Q: An aspartate sits beside a patch of leucine and isoleucine on the target, a response regulator receiver domain protein from Cyanophyceae. How does this 64-residue minibinder meet it?

Target: MAIKTILLIDDEPTIRELVQICLHDLVGWNVATANSAQAGLKQLEIVHPDLILLDVLMPGMDMTSFLYRLHDNHSLRTIPVILLSVIADCFTSQQIQHLGVVGAIAKPFNPLTLPDQIIHVLGWTLQPEYQLSF

Starting binder: MSEMERRAIALAAQGRYFDAMDYLRPFVKPSKLDTFAKIYNAAKNGKLDKEYAVELQIRIIEAQ

The predicted pose of the binder on its target:
Amino acid sequence: MAIKTILLIDDEPTIRELVQICLHDLVGWNVATANSAQAGLKQLEIVHPDLILLDVLMPGMDMTSFLYRLHDNHSLRTIPVILLSVIADCFTSQQIQHLGVVGAIAKPFNPLTLPDQIIHVLGWTLQPEYQLSF
Amino acid sequence: MSEMERRAIALAAQGRYFDAMDYLRPFVKPSKLDTFAKIYNAAKNGKLDKEYAVELQIRIIEAQ
């Protein structure tokens, strides 16, 4: 199916650039970015993403408050969230489930496999025209 | 694999990551030069493993 739209919420410019390269330039997904939780919530008023990638260790990030705001909104609570974090290994499966997120991906991430990690978690498919060369 | 890919990988295997990226640069279309530079600089600044940078640049070239 069609082009996916990803919202990345991460305060680090290099991470935002690398994720755009991995997901847009390699596999053709649309990537919107926000550099803070508040900026991310404002982007959600404009963009209806198919996935939120959320960094939980940003300055000023209150992950519990942010996730509560998403889950409290009927139109937003169906959007899957994957955590993108240096502490991804610290979350148990029970904690992932209780947070209401669908997975966690460790930083530093492998930019070559980031799309595959997302596809695996969410069951998405790549558009044929953007598949890597054989 | 392409000769381009083979040579870039050979340079990277010798630890010559920036030589590999310099070798790759002529293969990059003008529309992807900004992307190439971002990958190069991320590796140079320690934000991206140099091995991943070389491979990512190969993939960008192959996808163009």
């Amino acid at each position: 199916m069609a082009i996916k739209t990803i919202l990345l919420i991460d305060d680090e410019p290099t991470i935002r650039e690398l994720v755009q390269i991995c997901l847009h330039d390699l596999v053709g997904w649309n990537v919107a970015t926000a550099n803070s939780a508040q900026a991310g919530l404002k982007q959600l008023e404009i963009v209806h993403p198919d996935l939120i990638l959320l960094d939980v260790l940003m300055p000023g990030m209150d992950m519990t408050s942010f996730l509560y705001r998403l889950h409290d909104n009927h139109s937003l609570r169906t959007i899957p969230v994957i955590l993108l974090s240096v502490i991804a290994d610290c979350f148990t499966s029970q904690q992932i489930q209780h947070l209401g997120v669908v997975g966690a991906i460790a930083k530093p991430f492998n930019p070559l496999t980031l799309p595959d990690q997302i596809i695996h978690v969410l069951g998405w498919t790549l558009q044929p025209e953007y598949q890597l060369s054989f | 694999m392409s000769e381009m890919e083979r040579r870039a990988i050979a340079l990277a295997a010798q630890g010559r990551y920036f030589d590999a990226m310099d070798y790759l640069r002529p293969f990059v279309k003008p529309s992807k030069l900004d992307t190439f530079a971002k990958i190069y600089n991320a590796a140079k600044n320690g934000k991206l493993d140099k091995e991943y940078a070389v491979e990512l640049q190969i993939r960008i070239i192959e996808a163009q």

A: The binder's third helix reaches that aspartate, Asp25, and the target's Glu17 and Ile21. The loop that follows lies against the target's Thr14 and Leu18, and the fourth helix covers its Leu26, Pro111 and Leu112. Every structure and outcome here is a computed prediction, with nothing measured in a lab. Each candidate edits the best binder so far, called the parent sequence.

Q: If Y52Q and E55M go into the binder, is the complex more or less stable?

A: Far more stable, by prediction. In the fourth helix, Tyr52 touches the target's Asn110 and Pro111, while Gln52 keeps only Asn110. Met55 replaces a charged glutamate against the target's Leu112, plausibly a better match for that greasy side chain. Neither edit can be credited alone, and both enter the parent sequence.

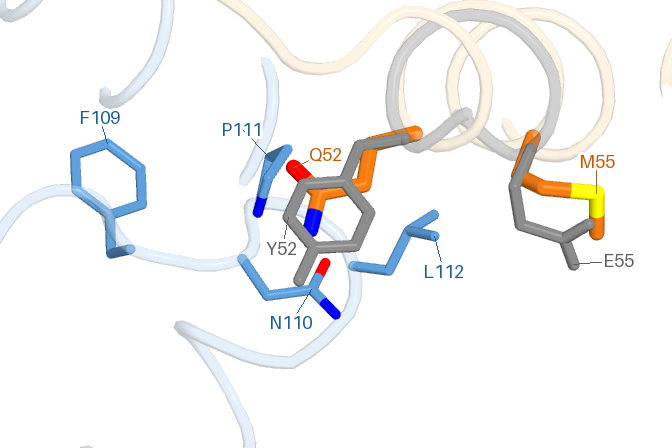
Y52Q and E55M, with old side chains gray, new ones orange, and target Phe109, Asn110, Pro111 and Leu112 blue. The close-ups each come from a single predicted structure, whose polar contacts are dashed; only those that persist from model to model count as bonds in the text.

Q: What verdict would you give T35F with I39Y?

A: Very unfavourable; predicted binding falls sharply. Thr35 and Ile39, in the binder's third helix, both rest on the target's Ile21. Two aromatic rings may not fit there, but the candidate cannot be placed reliably, so crowding is only an inference.

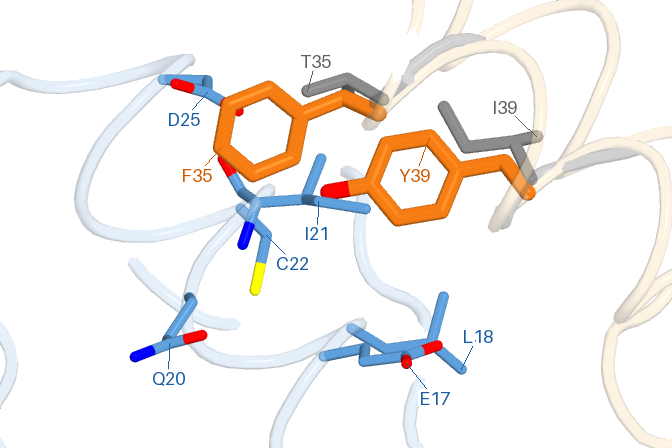
T35F and I39Y laid onto the parent's pose, near target Ile21 and Asp25.

Q: My colleague thinks T35S binds more poorly than the parent sequence. Is that true?

A: No, it is predicted to bind more strongly. Ser35 keeps threonine's contact with the target's Ile21 and makes a hydrogen bond to Asp25 that the current parent lacks. The binder's Lys38 also reaches Ile21. Losing a methyl group may let the hydroxyl settle more comfortably. T35S is carried forward.

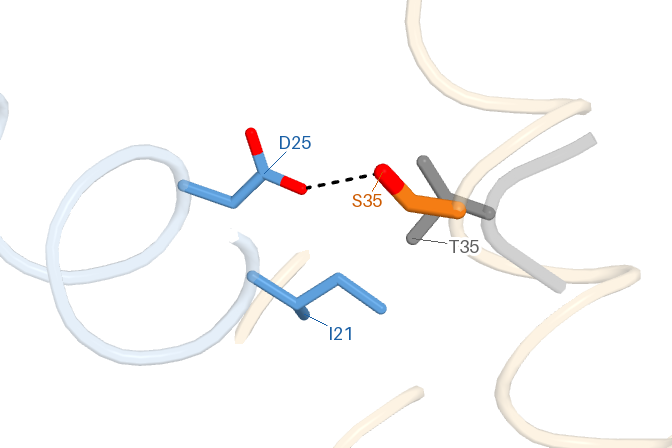
T35S beside target Ile21 and Asp25.

Q: Would K38H with I60Y make the complex more or less stable?

A: Much less stable, as modelled. In the third helix, His38 keeps the target's Glu17 but loses lysine's contact with Ile21. In the fourth, Ile60 touches the target's Asp25, whereas Tyr60 also hydrogen-bonds to it and reaches Ile21. Meanwhile the binder's Ser35 loses its bond to Asp25, and its Leu56 leaves the target's Leu26. The new contacts may displace better ones.

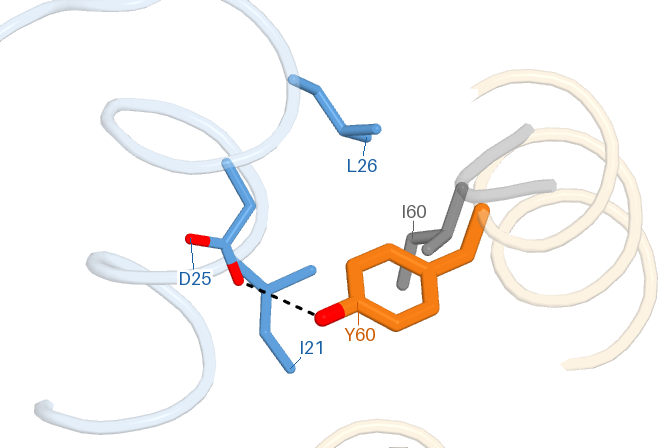
I60Y with target Ile21, Asp25 and Leu26.

Q: How do you judge K38H paired with L48Y?

A: Unfavourably, with a large drop in expected binding. In the parent, Lys38 spans the target's Glu17 and Ile21, and Leu48, in the loop, meets the target's Leu18 and Pro111. No dependable arrangement emerges for the candidate, so contacts cannot show which edit is responsible.

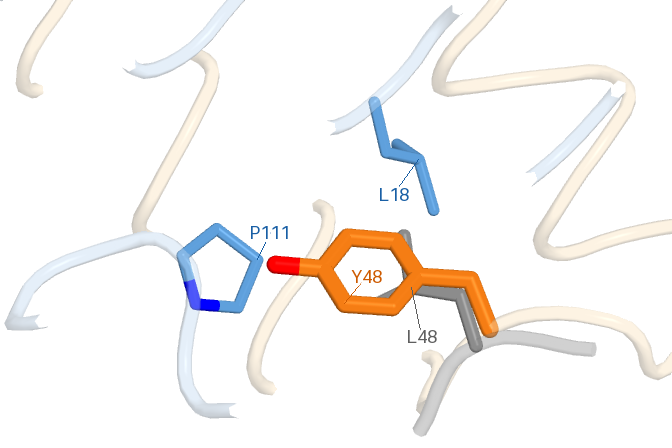
L48Y near target Leu18 and Pro111.

Q: Does L48I with Q52W weaken binding, as my colleague suspects?

A: Yes, greatly, according to the prediction. Ile48 keeps leucine's partners. Trp52 lies against the target's Phe109, Asn110 and Pro111, which Gln52 only grazes. The binder gains contacts elsewhere too, though its Lys38 loses the target's Ile21. These contacts do not readily explain so large a drop.

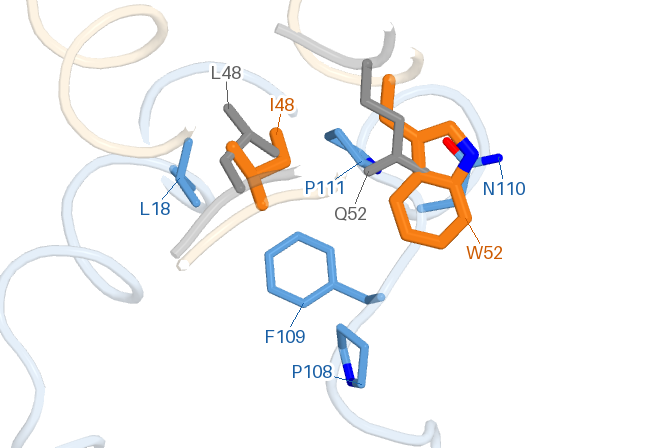
L48I and Q52W with target Leu18, Phe109, Asn110 and Pro111.

Q: With K47D in the binder, does stability rise or fall?

A: Predicted stability falls. Both Lys47 and Asp47 touch the target's Thr14 from the binder's loop, so the contacts give no clear reason. Charge may matter, since the edit puts a negative side chain near the target's acidic Glu12 and Glu17.

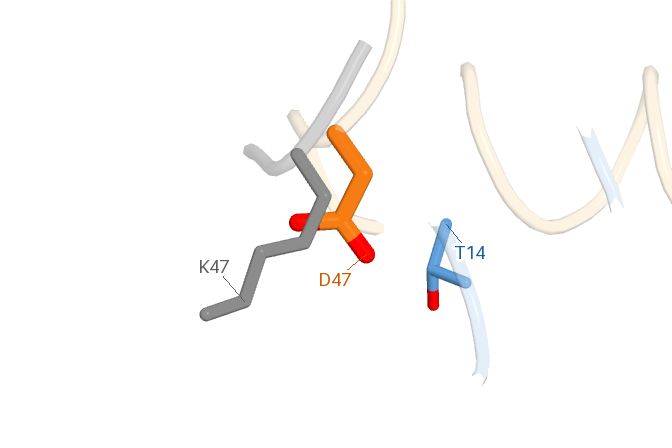
K47D beside target Thr14.

Q: What is your verdict on K32R with A42M?

A: Favourable; computed binding goes up. Both sit in the third helix. Arg32 preserves lysine's salt bridge to the target's Asp25. Ala42 hardly reaches the target's Thr14 and Leu18, while Met42 lies against both and Glu17, perhaps filling spare room. The target's Pro111 gains the binder's Gln52 as a partner and loses its Leu48 and Leu56. The edits share the credit and join the parent sequence together.

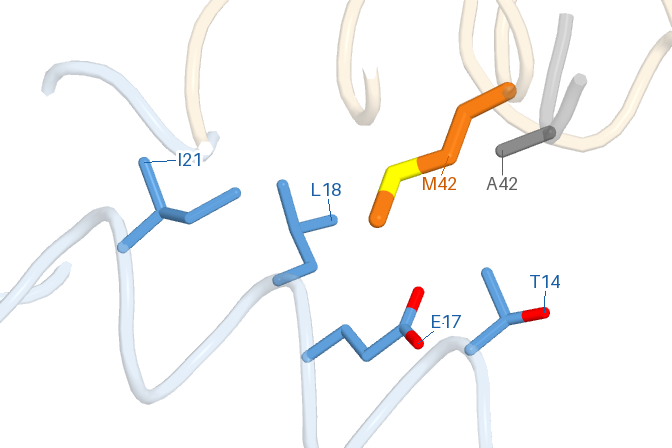
A42M with target Thr14, Glu17, Leu18 and Ile21.

Q: My colleague expects S35Y with M42T to bind more poorly. What is your opinion?

A: The prediction agrees, by a wide margin. The binder gives up Ser35, which bonds to the target's Asp25, and Met42, which spans the target's Thr14, Glu17 and Leu18. Tyrosine may be too bulky and threonine too short, but how this candidate would sit is uncertain.

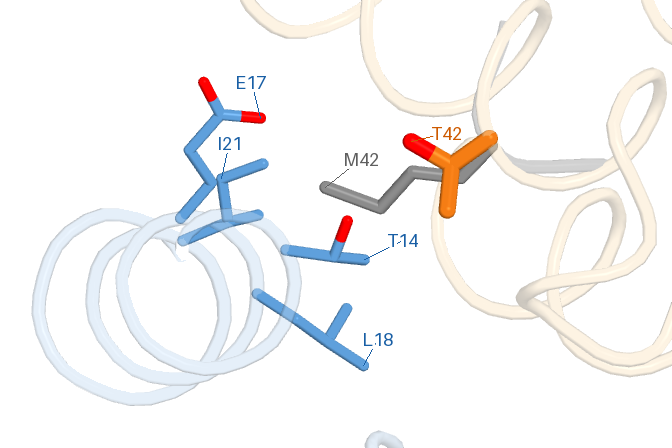
M42T laid onto the parent's pose, near target Thr14, Glu17 and Leu18.

Q: Would L48T alone leave the complex more or less stable?

A: Far less stable, in the prediction. Leu48 rests against the target's Leu18, which the shorter, more polar Thr48 scarcely reaches. The binder's Gln52 also loses the target's Pro111. This loop position seems to need a hydrophobic side chain with enough reach.

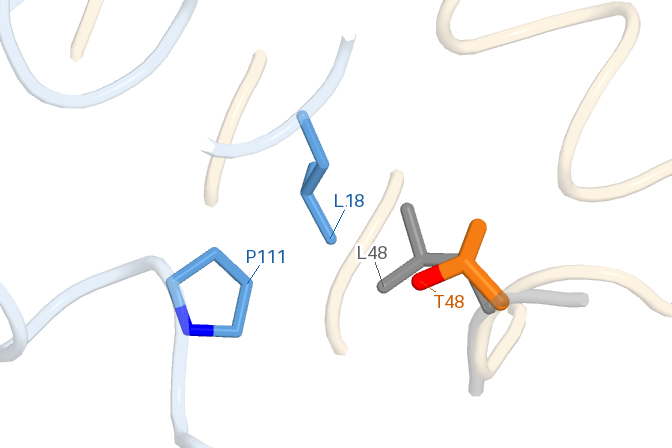
L48T beside target Leu18 and Pro111.

Q: How would you rate M42A with Q52Y, which restores two starting residues?

A: Strongly unfavourable for predicted binding. Ala42 gives up methionine's packing on the target's Thr14, Glu17 and Leu18. Tyr52 keeps the target's Pro111 and adds Asn110, and other binder residues regain Pro111 and Ile21. Those gains apparently do not compensate, although the effects of the two edits cannot be separated.

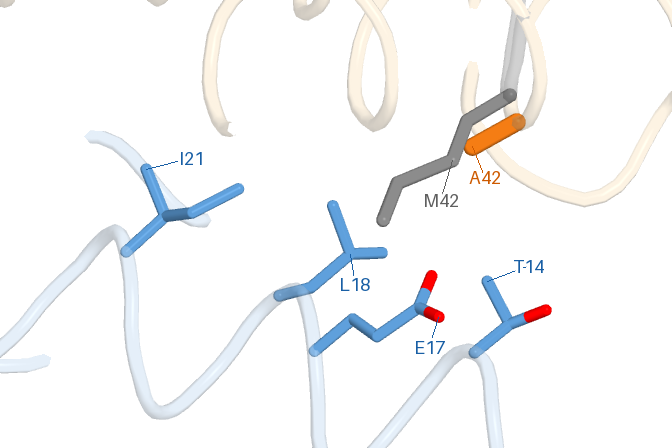
M42A with target Thr14, Glu17, Leu18 and Ile21.

Q: Is S35A with K38V a poorer binder than the parent sequence, as my colleague believes?

A: Yes, it is modelled as far poorer. Ala35 still touches the target's Ile21 but has no hydroxyl to offer Asp25. Val38 keeps lysine's contacts with the target's Glu17 and Ile21, but brings no positive charge to the glutamate. The binder's Arg32, Met42 and Lys47 also lose some packing. Both edits plausibly spoil the match to this acidic helix.

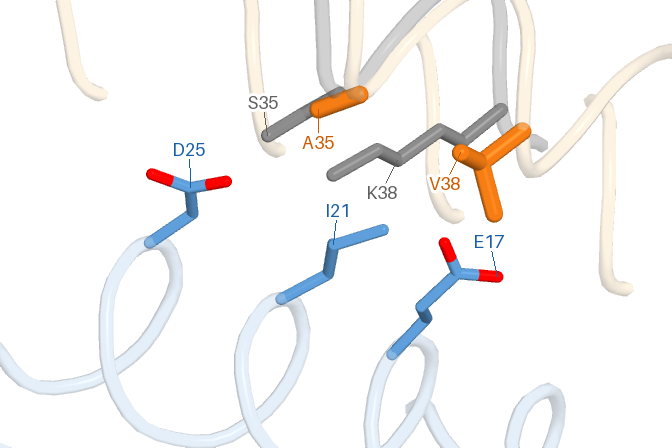
S35A and K38V with target Glu17, Ile21 and Asp25.

Q: If L48D goes in, what happens to stability?

A: It is expected to drop steeply. Unlike leucine, Asp48 only brushes the target's Leu18, although the binder's Leu56 regains the target's Pro111. As with threonine, a short polar group seems a poor partner for this surface, and burying a charge could add to the cost.

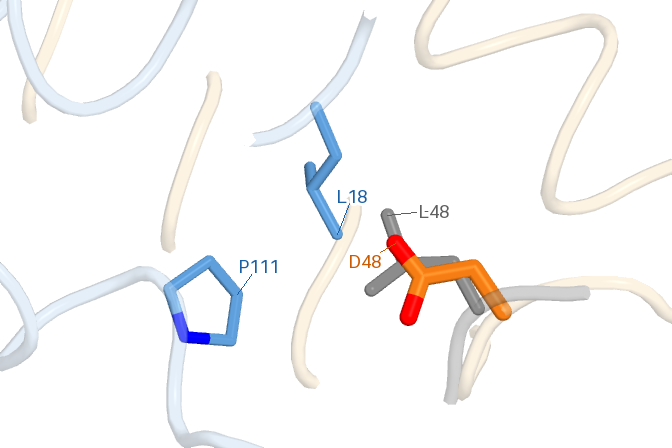
L48D near target Leu18 and Pro111.

Q: What verdict does Q52F get?

A: Unfavourable; predicted binding goes down. Phe52 keeps glutamine's contact with the target's Pro111 and adds Asn110, so lost packing is no explanation. This edge of the site may prefer a flexible polar side chain to a ring, which would also fit the tyrosine and tryptophan candidates.

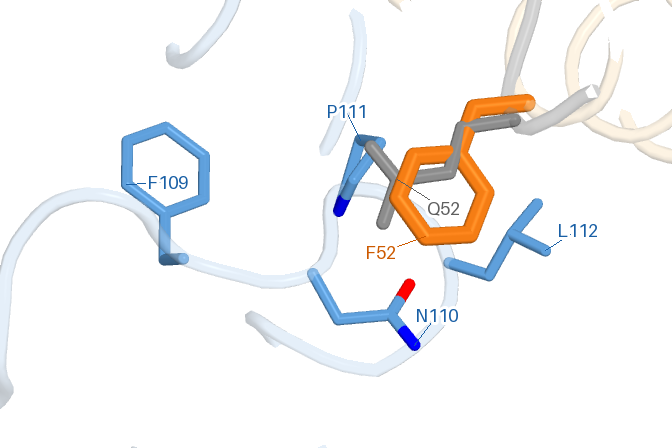
Q52F with target Phe109, Asn110, Pro111 and Leu112.

Q: My colleague thinks Q52V with L56F binds more weakly. Do you agree?

A: Yes, much more weakly, as computed. Val52 still meets the target's Pro111. In the fourth helix, Phe56 keeps leucine's contacts with the target's Leu26 and Leu112 and adds Ile21, Cys22 and Pro111, but the binder's Met55 loses Leu112. The ring may crowd its neighbours, or the loss of glutamine may be costly.

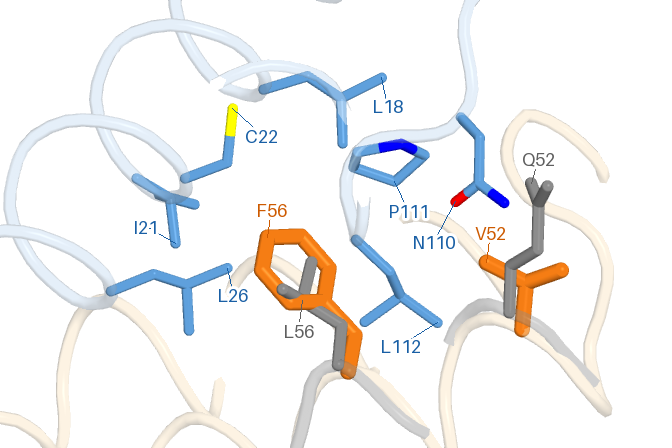
Q52V and L56F with target Ile21, Cys22, Leu26, Pro111 and Leu112.

Q: Is the complex more or less stable with R32K and M42L?

A: Less stable, by prediction. Lys32 retains the salt bridge to the target's Asp25. Leu42 holds the target's Thr14 but loses Glu17 and Leu18, and the binder's Ser35 slips off the target's Ile21. Branched leucine may lack methionine's reach, though a contribution from R32K cannot be excluded.

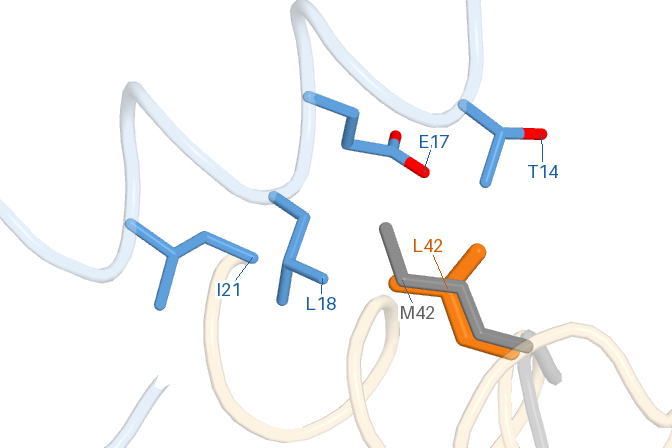
M42L beside target Thr14, Glu17, Leu18 and Ile21.

Q: And your verdict on S35Y with L56Y?

A: Very unfavourable; expected binding is far lower. The edits replace Ser35, bonded to the target's Asp25, and Leu56, settled against the target's Leu26 and Leu112. The candidate finds no trustworthy placement. Excess bulk is a reasonable guess, since every candidate with a ring at either position fares badly, though always alongside another edit.

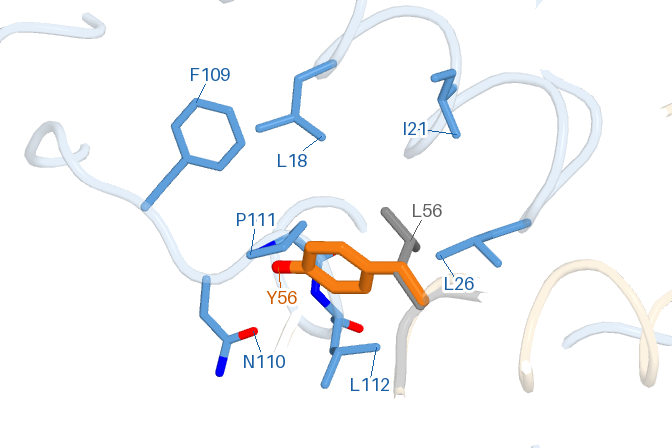
L56Y laid onto the parent's pose, near target Ile21, Leu26, Pro111 and Leu112.

Q: Which design comes out best overall?

A: The one carrying K32R, S35 from T35S, A42M, Y52Q and E55M. It is predicted to bind far better than the start, and its interface is modelled with confidence.

Final binder: MSEMERRAIALAAQGRYFDAMDYLRPFVKPSRLDSFAKIYNMAKNGKLDKEQAVMLQIRIIEAQ

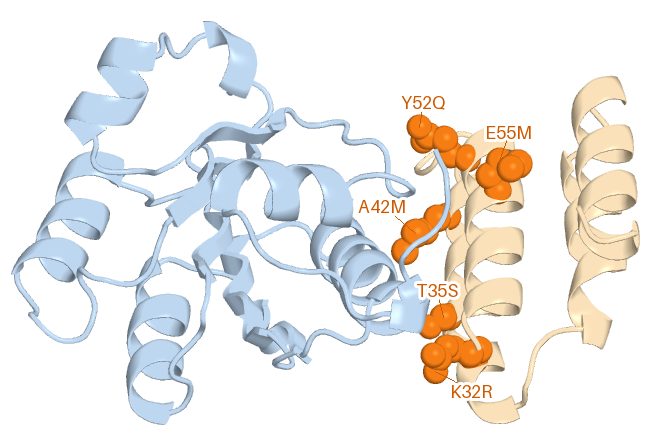
The final complex, with the target pale blue, the binder pale orange, and side chains that differ from the start as orange spheres.

Q: So what does this target want from a binder?

A: Along the target's acidic helix, the predictions favour positive and small polar partners: binder Arg32 and Ser35 for the target's Asp25, and binder Lys38 beside its Glu17. In the binder's loop, Lys47 is preferred to aspartate.

For packing, they favour non-aromatic hydrophobic side chains of suitable length. The binder's Ile39 covers the target's Ile21, its Met42 and Leu48 cover the target's Leu18, and its Met55 and Leu56 cover the target's Leu112. At the edge, binder Gln52 suits the target's Pro111. Support is most direct for Ser35, Lys47, Leu48 and Gln52, where single edits isolate the effect.

The predictions disfavour short polar residues at binder position 48 and a ring at 52, and, on the weaker evidence of paired edits, rings at 35, 38, 39, 48, 56 and 60. A larger side chain that touches more of this target often gives a poorer predicted fit.